Researcher: The target is the 8-oxo-dGTP pyrophosphatase MutT, a NUDIX family protein from Sphingobacteriaceae.

Target sequence: MFYIKTANAKVYFKAVKKNITLIEAAGGLVMNTKGQYLFIYRNDKWDLPKGKIEKDEKVKEAAVREVEEECGIKVSELGEKICKTYHVYVNRGEVVLKKTHWFAMKSKGKDKLKPQKEEGITDVRWFEHHHIEPIIENTFPSIMDVLHEQKLVTNKVMPLSE

Starting minibinder: DDRAEAVLLPDGTIIVRITLTDLPPDDPDDASISAAPEVLLDGVLRPVRVYLVPAPDPDADPNTRTFLLIYEPVDDPDDDQ

The predicted pose of the binder on its target:
């Protein structure tokens, strides 16, 4: 169920500014030589590997580093930018805008997958592209957007997220 | 060059104005922005209604998109009265 409503934004323009934080993150959609795609399980949902860009780190470097750290793999090729997703939440009285840069990547697929448990990741798996229904049924809206940009899904109707 | 501004209104409503400079022109308004339907205030998650409103700026160049996310506090949906 979606909570979407059109509102008159002009009514709100006189409000007082408060703290806002921009967090930049980067991650990837990794395909192995068998055409399988890599997903992580975190926060009771399937997700793509991603994490915050560190000080003075380039976006592409952060994307590869986070994938390799969270999954225990080596990225053999960094491909093209897929898209950017923006997620907004409120944390400790601040509004946080999280901008995530997503890249296509390749791996040879021979590494032993090692979920980075320190980041709350409890599973890492390769999925056949024809068999990603478990992902679609239990993921975040931003991940559905990434999959749609990669033409792995054609339906934009998504489960209600909490 | 992407930027965001936010305000907190006295009734608890939060308005976030997001200016994006890199959105593709052919997909301007749906696939790139998501929002949690909750806010974390003083250690407590509180439910909100989230509205996504296009906020066209006549002075903006064609490569810039502006959106408002409006977070209205709600009473518990299970306790509607």

Modeller: Every structure and binding outcome here is computed rather than measured.

Researcher: The first variant makes the binder loop changes A31→V and A36→S. How does it compare with the start?

Modeller: It gives a predicted gain and becomes the incumbent, the design that further changes build on. The start has no reliable placement on the target, whereas now binder V31 rests against target Y86. Binder S36 hydrogen-bonds to target H87 and pairs its backbone with that of target V88. Added nonpolar surface and a new hydroxyl could each help, but the changes arrive together, so they share the credit.

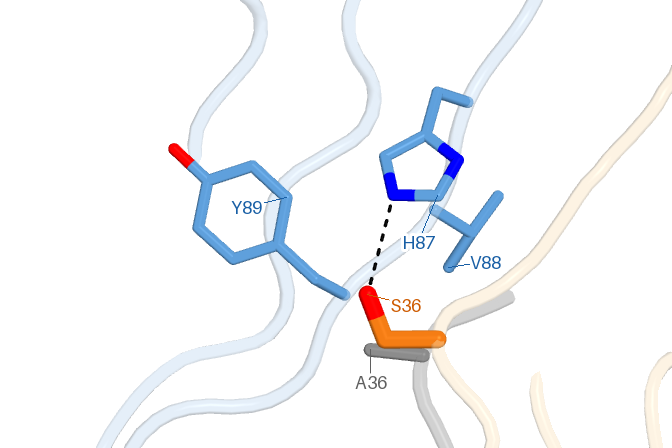
Binder A36→S, with the old side chain in gray, the new one in orange, and target H87, V88 and Y89 in blue. Dashes in these pictures mark polar contacts in a single prediction; a bond that most other predictions lack is treated as absent in the text.

Researcher: What about A6→F in the binder's first strand, together with A35→S in a loop?

Modeller: That pair brings a predicted gain, and both are carried forward. Binder A6 has a backbone hydrogen bond to target K18 and touches V95. F6 gives up that bond and lies across target G93, E94 and V95. Binder A35 touches target V88 and L160, while S35 hydrogen-bonds to the V88 backbone.

The binder also shifts. Its I15 moves from target I4 to F13, its R17 also meets F13, and its I18 reaches target V88, while its S36 loses the backbone bond to V88. With so much moving, the gain cannot be assigned to either change.

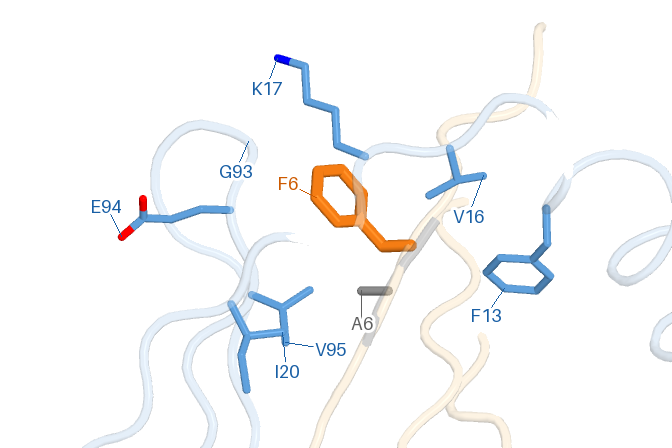
Binder A6→F, shown with target residues including G93, E94 and V95.

Researcher: How does L52→Y, in the binder's fourth strand, fare?

Modeller: It is a predicted loss, so leucine stays. Either side chain contacts target L160. Elsewhere, binder A4 picks up target V95, but binder F6 leaves target E94 and binder S34 loses a backbone hydrogen bond to target H87. The larger ring finds no new partner and may nudge the rest of the interface out of line.

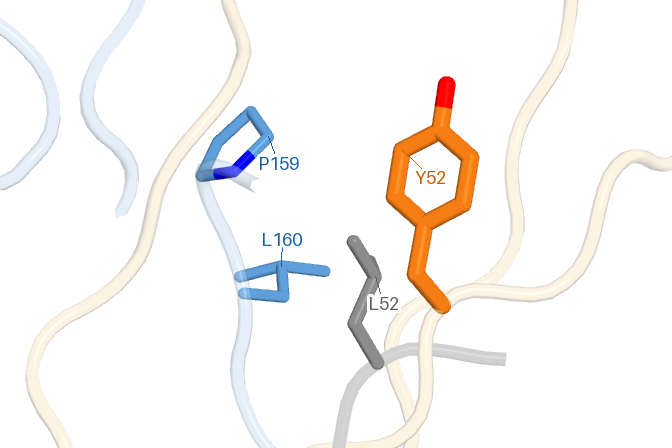
Binder L52→Y beside target P159 and L160.

Researcher: Suppose the binder takes F6→Y in its first strand and V16→T in its second.

Modeller: The predicted loss is large, and neither is kept. In the incumbent both residues lean on target V95, with F6 also covering target G93 and E94. The variant cannot be placed with confidence. Each change brings a hydroxyl to a nonpolar contact, where shedding water without finding a bonding partner would be costly. That is a plausible cause, though either change could be responsible.

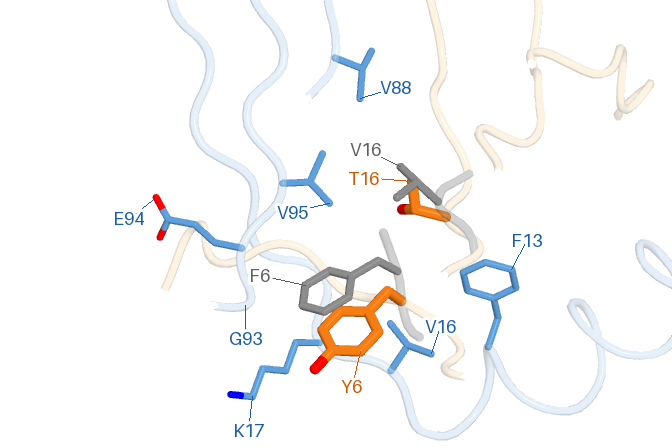
Binder F6→Y and V16→T laid onto the incumbent's pose, with target residues including V88, G93, E94 and V95.

Researcher: And I33→Y in a binder loop, combined with L40→F in the third strand?

Modeller: A large predicted loss follows, and the incumbent stands. Binder I33 only grazes target Y86, P159 and L160. Binder L40 makes backbone hydrogen bonds with target V90 and R92 and sits against N91. With both aromatic rings present, no dependable binding arrangement emerges. Their bulk may be hard to accommodate, but there are no contacts to show where the trouble lies.

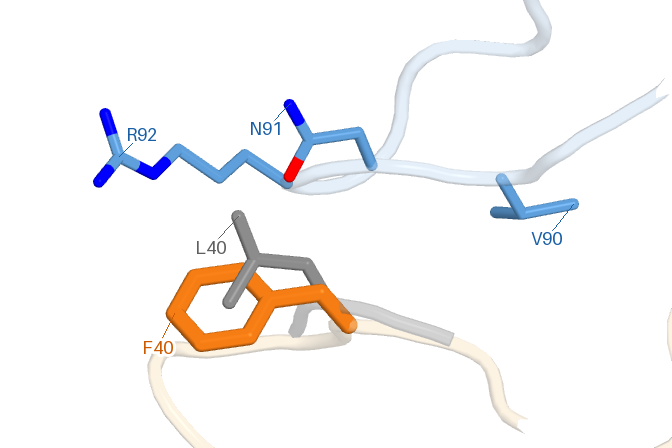
Binder L40→F near target V90, N91 and R92.

Researcher: What does the binder loop change S32→I do alone?

Modeller: It causes a large predicted loss, so serine remains. Binder S32 touches target T85 and D145, pairs its backbone with target Y86, and hydrogen-bonds to D145. Isoleucine keeps the packing and the backbone bond, and even reaches target C83, but the hydrogen bond to D145 goes. Binder V31 also loses target Y86, and binder L52 loses target L160. A branched hydrocarbon probably suits the neighbouring carboxylate poorly and displaces the loop.

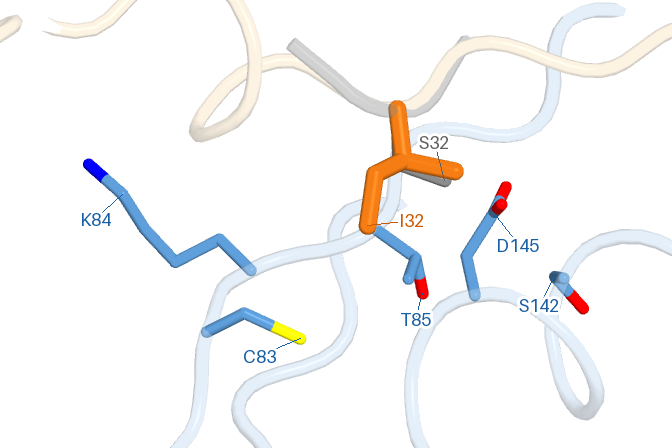
Binder S32→I among target C83, K84, T85, S142 and D145.

Researcher: What happens with S32→A at the same site?

Modeller: This is a predicted loss too, though milder than with isoleucine, and it is set aside. Alanine preserves the contacts with target T85 and D145 and the backbone bond to Y86. Only the hydrogen bond to D145 disappears. That suggests the serine hydroxyl matters in itself, and that isoleucine pays a further price for its size.

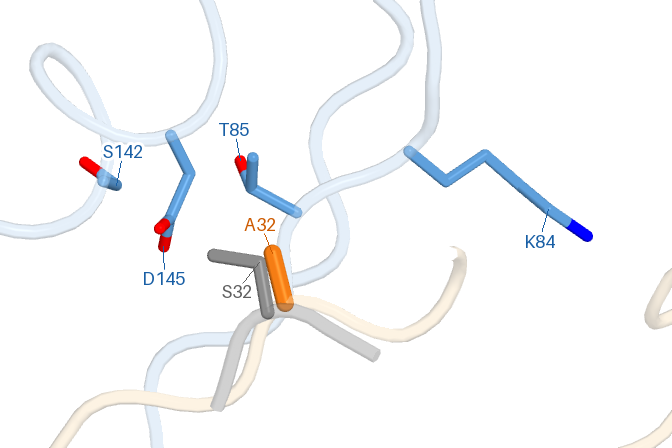
Binder S32→A with target K84, T85, S142 and D145.

Researcher: Further along that binder loop, how does S34→A compare?

Modeller: The incumbent stays, as the result is a predicted loss. Binder S34 pairs its backbone with target Y86 and V88, and bonds to target H87 through both backbone and side chain. Alanine keeps the pairing but loses the links to H87. A new backbone bond between binder S35 and target L160 apparently does not compensate. Here too, a small hydroxyl seems to help fasten the loop along the target strand.

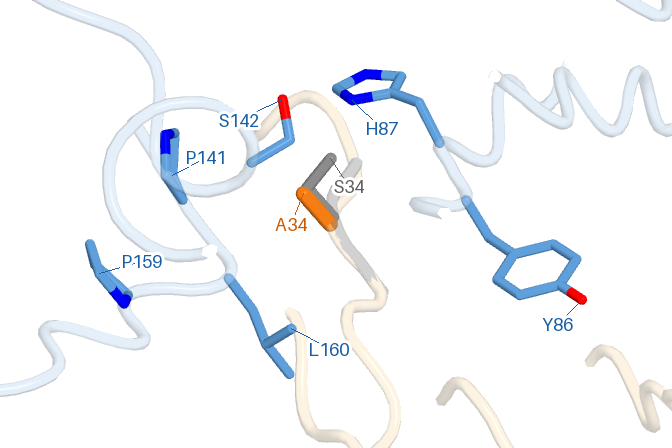
Binder S34→A, with target residues including Y86, H87 and L160.

Researcher: Take S32→R and S34→G together in the binder. What is the outcome?

Modeller: They produce a large predicted loss and are both dropped. The variant has no convincing position on the target. It lacks the hydroxyls that bond to target D145 and H87. Arginine could in principle pair with aspartate, but may be too long for this spot, and glycine may loosen the loop. Their effects cannot be separated.

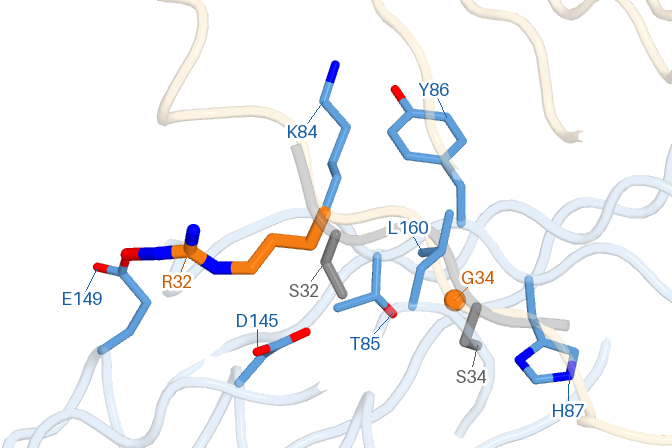
Binder S32→R and S34→G, with target residues including T85, Y86, H87 and D145.

Researcher: What comes of I15→F in the binder's second strand?

Modeller: Predicted binding is about level, so I15 is retained. Isoleucine contacts target F13, and phenylalanine keeps that contact while adding target K5. The position seems to accept either hydrophobic residue, with no clear benefit from the extra reach.

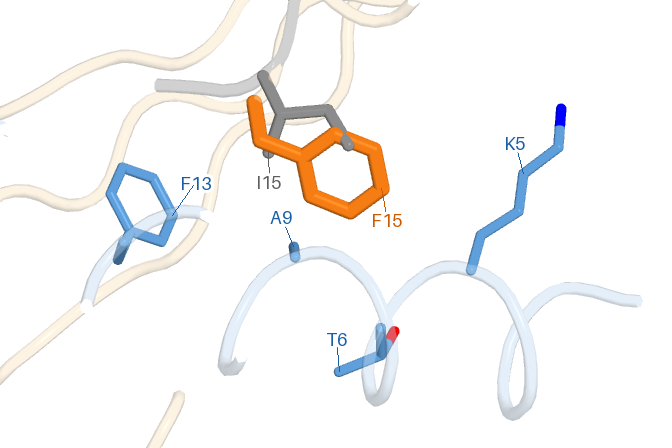
Binder I15→F alongside target K5, T6, A9 and F13.

Researcher: How about L40→D in the binder's third strand?

Modeller: A predicted gain makes this variant the incumbent. Aspartate keeps leucine's backbone bonds to target V90 and R92 and its contact with N91. It adds a backbone bond to target G93 and lies against R92. Meanwhile binder F6 trades target G93 and E94 for I20, binder S34 touches and hydrogen-bonds to target E162, and binder Y71 leaves target V90.

A short polar side chain may let the backbone settle closer to this target loop. Its negative charge could also suit target R92, although no salt bridge appears.

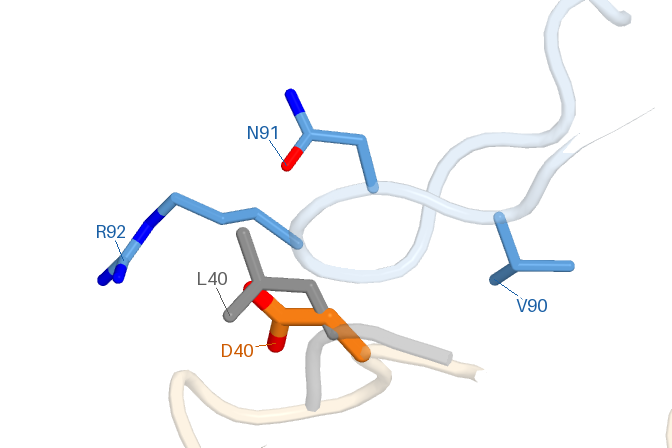
Binder L40→D next to target V90, N91 and R92.

Researcher: With D40 in place, what does F6→A do in the binder's first strand?

Modeller: Restoring alanine yields a predicted gain, and it is carried forward. Binder F6 rests on target K18, I20 and V95. A6 keeps the V95 contact and recovers the backbone bond to K18. Its neighbours join in: binder V7 meets target K17, and binder L8 touches target K18 and pairs its backbone with target V16.

The small side chain probably lets this strand approach the target backbone. This also hints that A35→S drives the earlier gain shared with A6→F, though the surrounding sequence now differs.

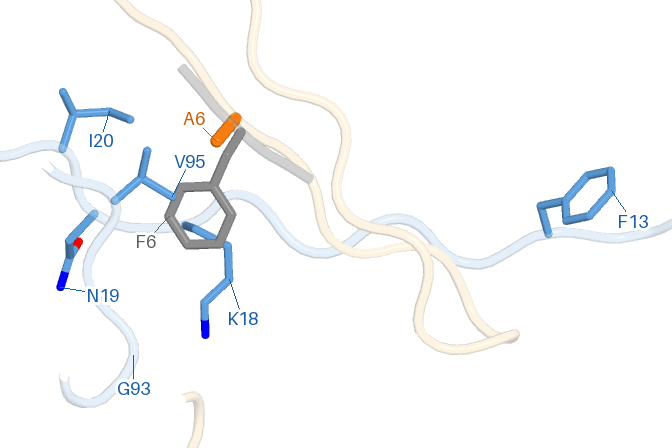
Binder F6→A, with target residues including K18, I20 and V95.

Researcher: And if that binder position takes A6→E?

Modeller: It comes out as a predicted loss, leaving alanine in place. Glutamate still touches target V95 but loses the backbone bond to K18. Binder V7 lets go of target K17, and binder L8 of target V16 and K18. New contacts from binder V7 to target F13 and binder Y71 to target V90 do not make up for it. Like phenylalanine, glutamate seems too large for close backbone pairing.

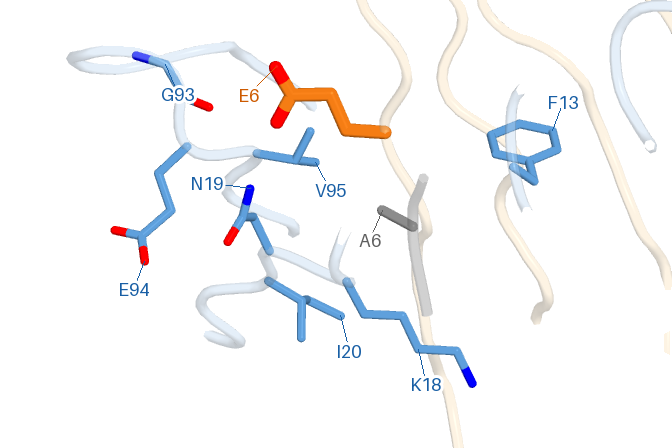
Binder A6→E, with target residues including F13, K18 and V95.

Researcher: What is the effect of D40→L in the binder's third strand, now that position 6 is alanine?

Modeller: The reversal carries a large predicted loss, so D40 stays. Leucine holds the backbone bonds to target V90 and R92 and the contacts with N91 and R92, but both it and binder L41 lose their backbone bonds to target G93. Binder Y71 gains target V90, while binder V7 and P10 part from target K17 and K14 respectively. Aspartate is thus favored over leucine in both backgrounds, plausibly because it supports the pairing with G93.

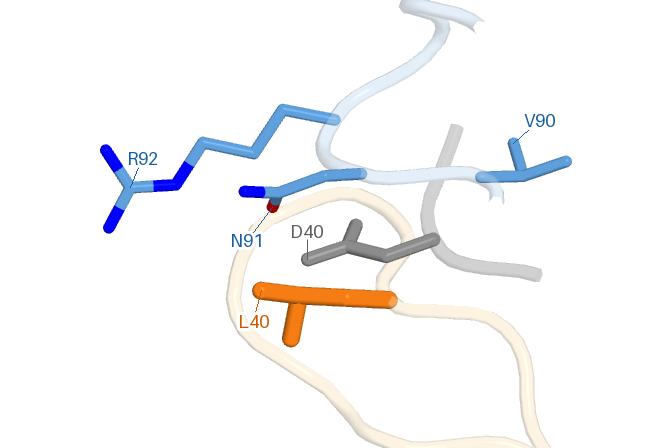
Binder D40→L with target V90, N91 and R92.

Researcher: How does D42→N, in the adjoining binder loop, turn out?

Modeller: Predicted binding is essentially unchanged, and the incumbent keeps D42. Neither side chain has a lasting contact with the target, which may be why the charge matters little. Binder V7 and P10 lose target K17 and K14 here as well, so those contacts alone are unlikely to explain the loss with D40→L.

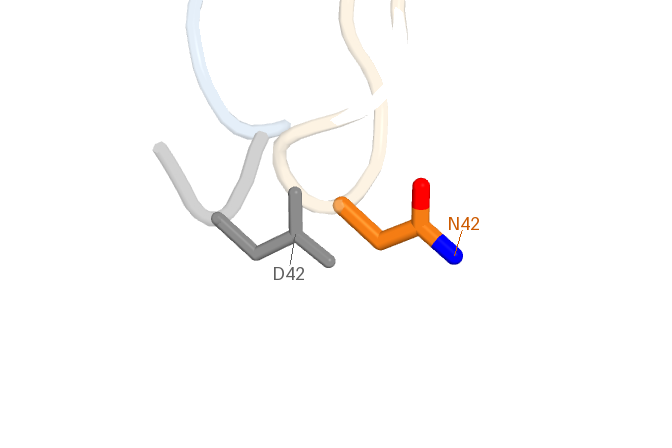
Binder D42→N, with no target residue close enough to be drawn.

Researcher: Which design is best overall?

Modeller: The one carrying A31→V, A35→S, A36→S and L40→D, with alanine at position 6 as in the start. It shows a large predicted gain over the start and a confidently modelled interface.

Final sequence: DDRAEAVLLPDGTIIVRITLTDLPPDDPDDVSISSSPEVDLDGVLRPVRVYLVPAPDPDADPNTRTFLLIYEPVDDPDDDQ

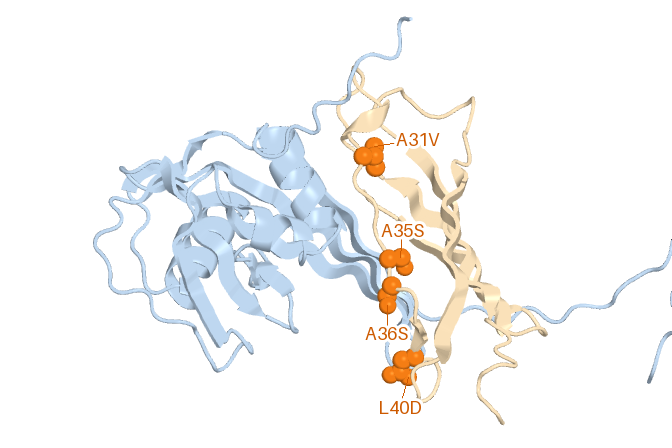
The whole final complex, with the target in pale blue, the binder in pale orange and the side chains that differ from the start as orange spheres.

Researcher: What does this target want from a binder?

Modeller: The predictions favor backbone pairing supported by small side chains. Along target Y86 to V88, they prefer serine at binder positions 32 and 34, bonding to target D145 and H87. Binder S35 adds a bond to the target V88 backbone, though its contribution is never isolated. At target V90 to G93 they favor aspartate at binder position 40, and beside target V16 to K18, alanine at binder position 6.

Nonpolar contacts surround these bonds: binder L20, L23 and V31 on target Y86, binder I18 and L69 on target V88, and binder V16 on target V95. Binder D2 also forms a salt bridge with target K99. None of these binder residues is varied alone, so their individual weight is uncertain.

The predictions disfavor removing the hydroxyl at binder position 32 or 34, adding bulk at 6 or 32, leucine at 40 and tyrosine at 52. They also count against hydroxyls at 6 and 16 together, and aromatic rings at 33 and 40 together. Extra side-chain contact appears to be a poor trade when it costs these hydrogen bonds.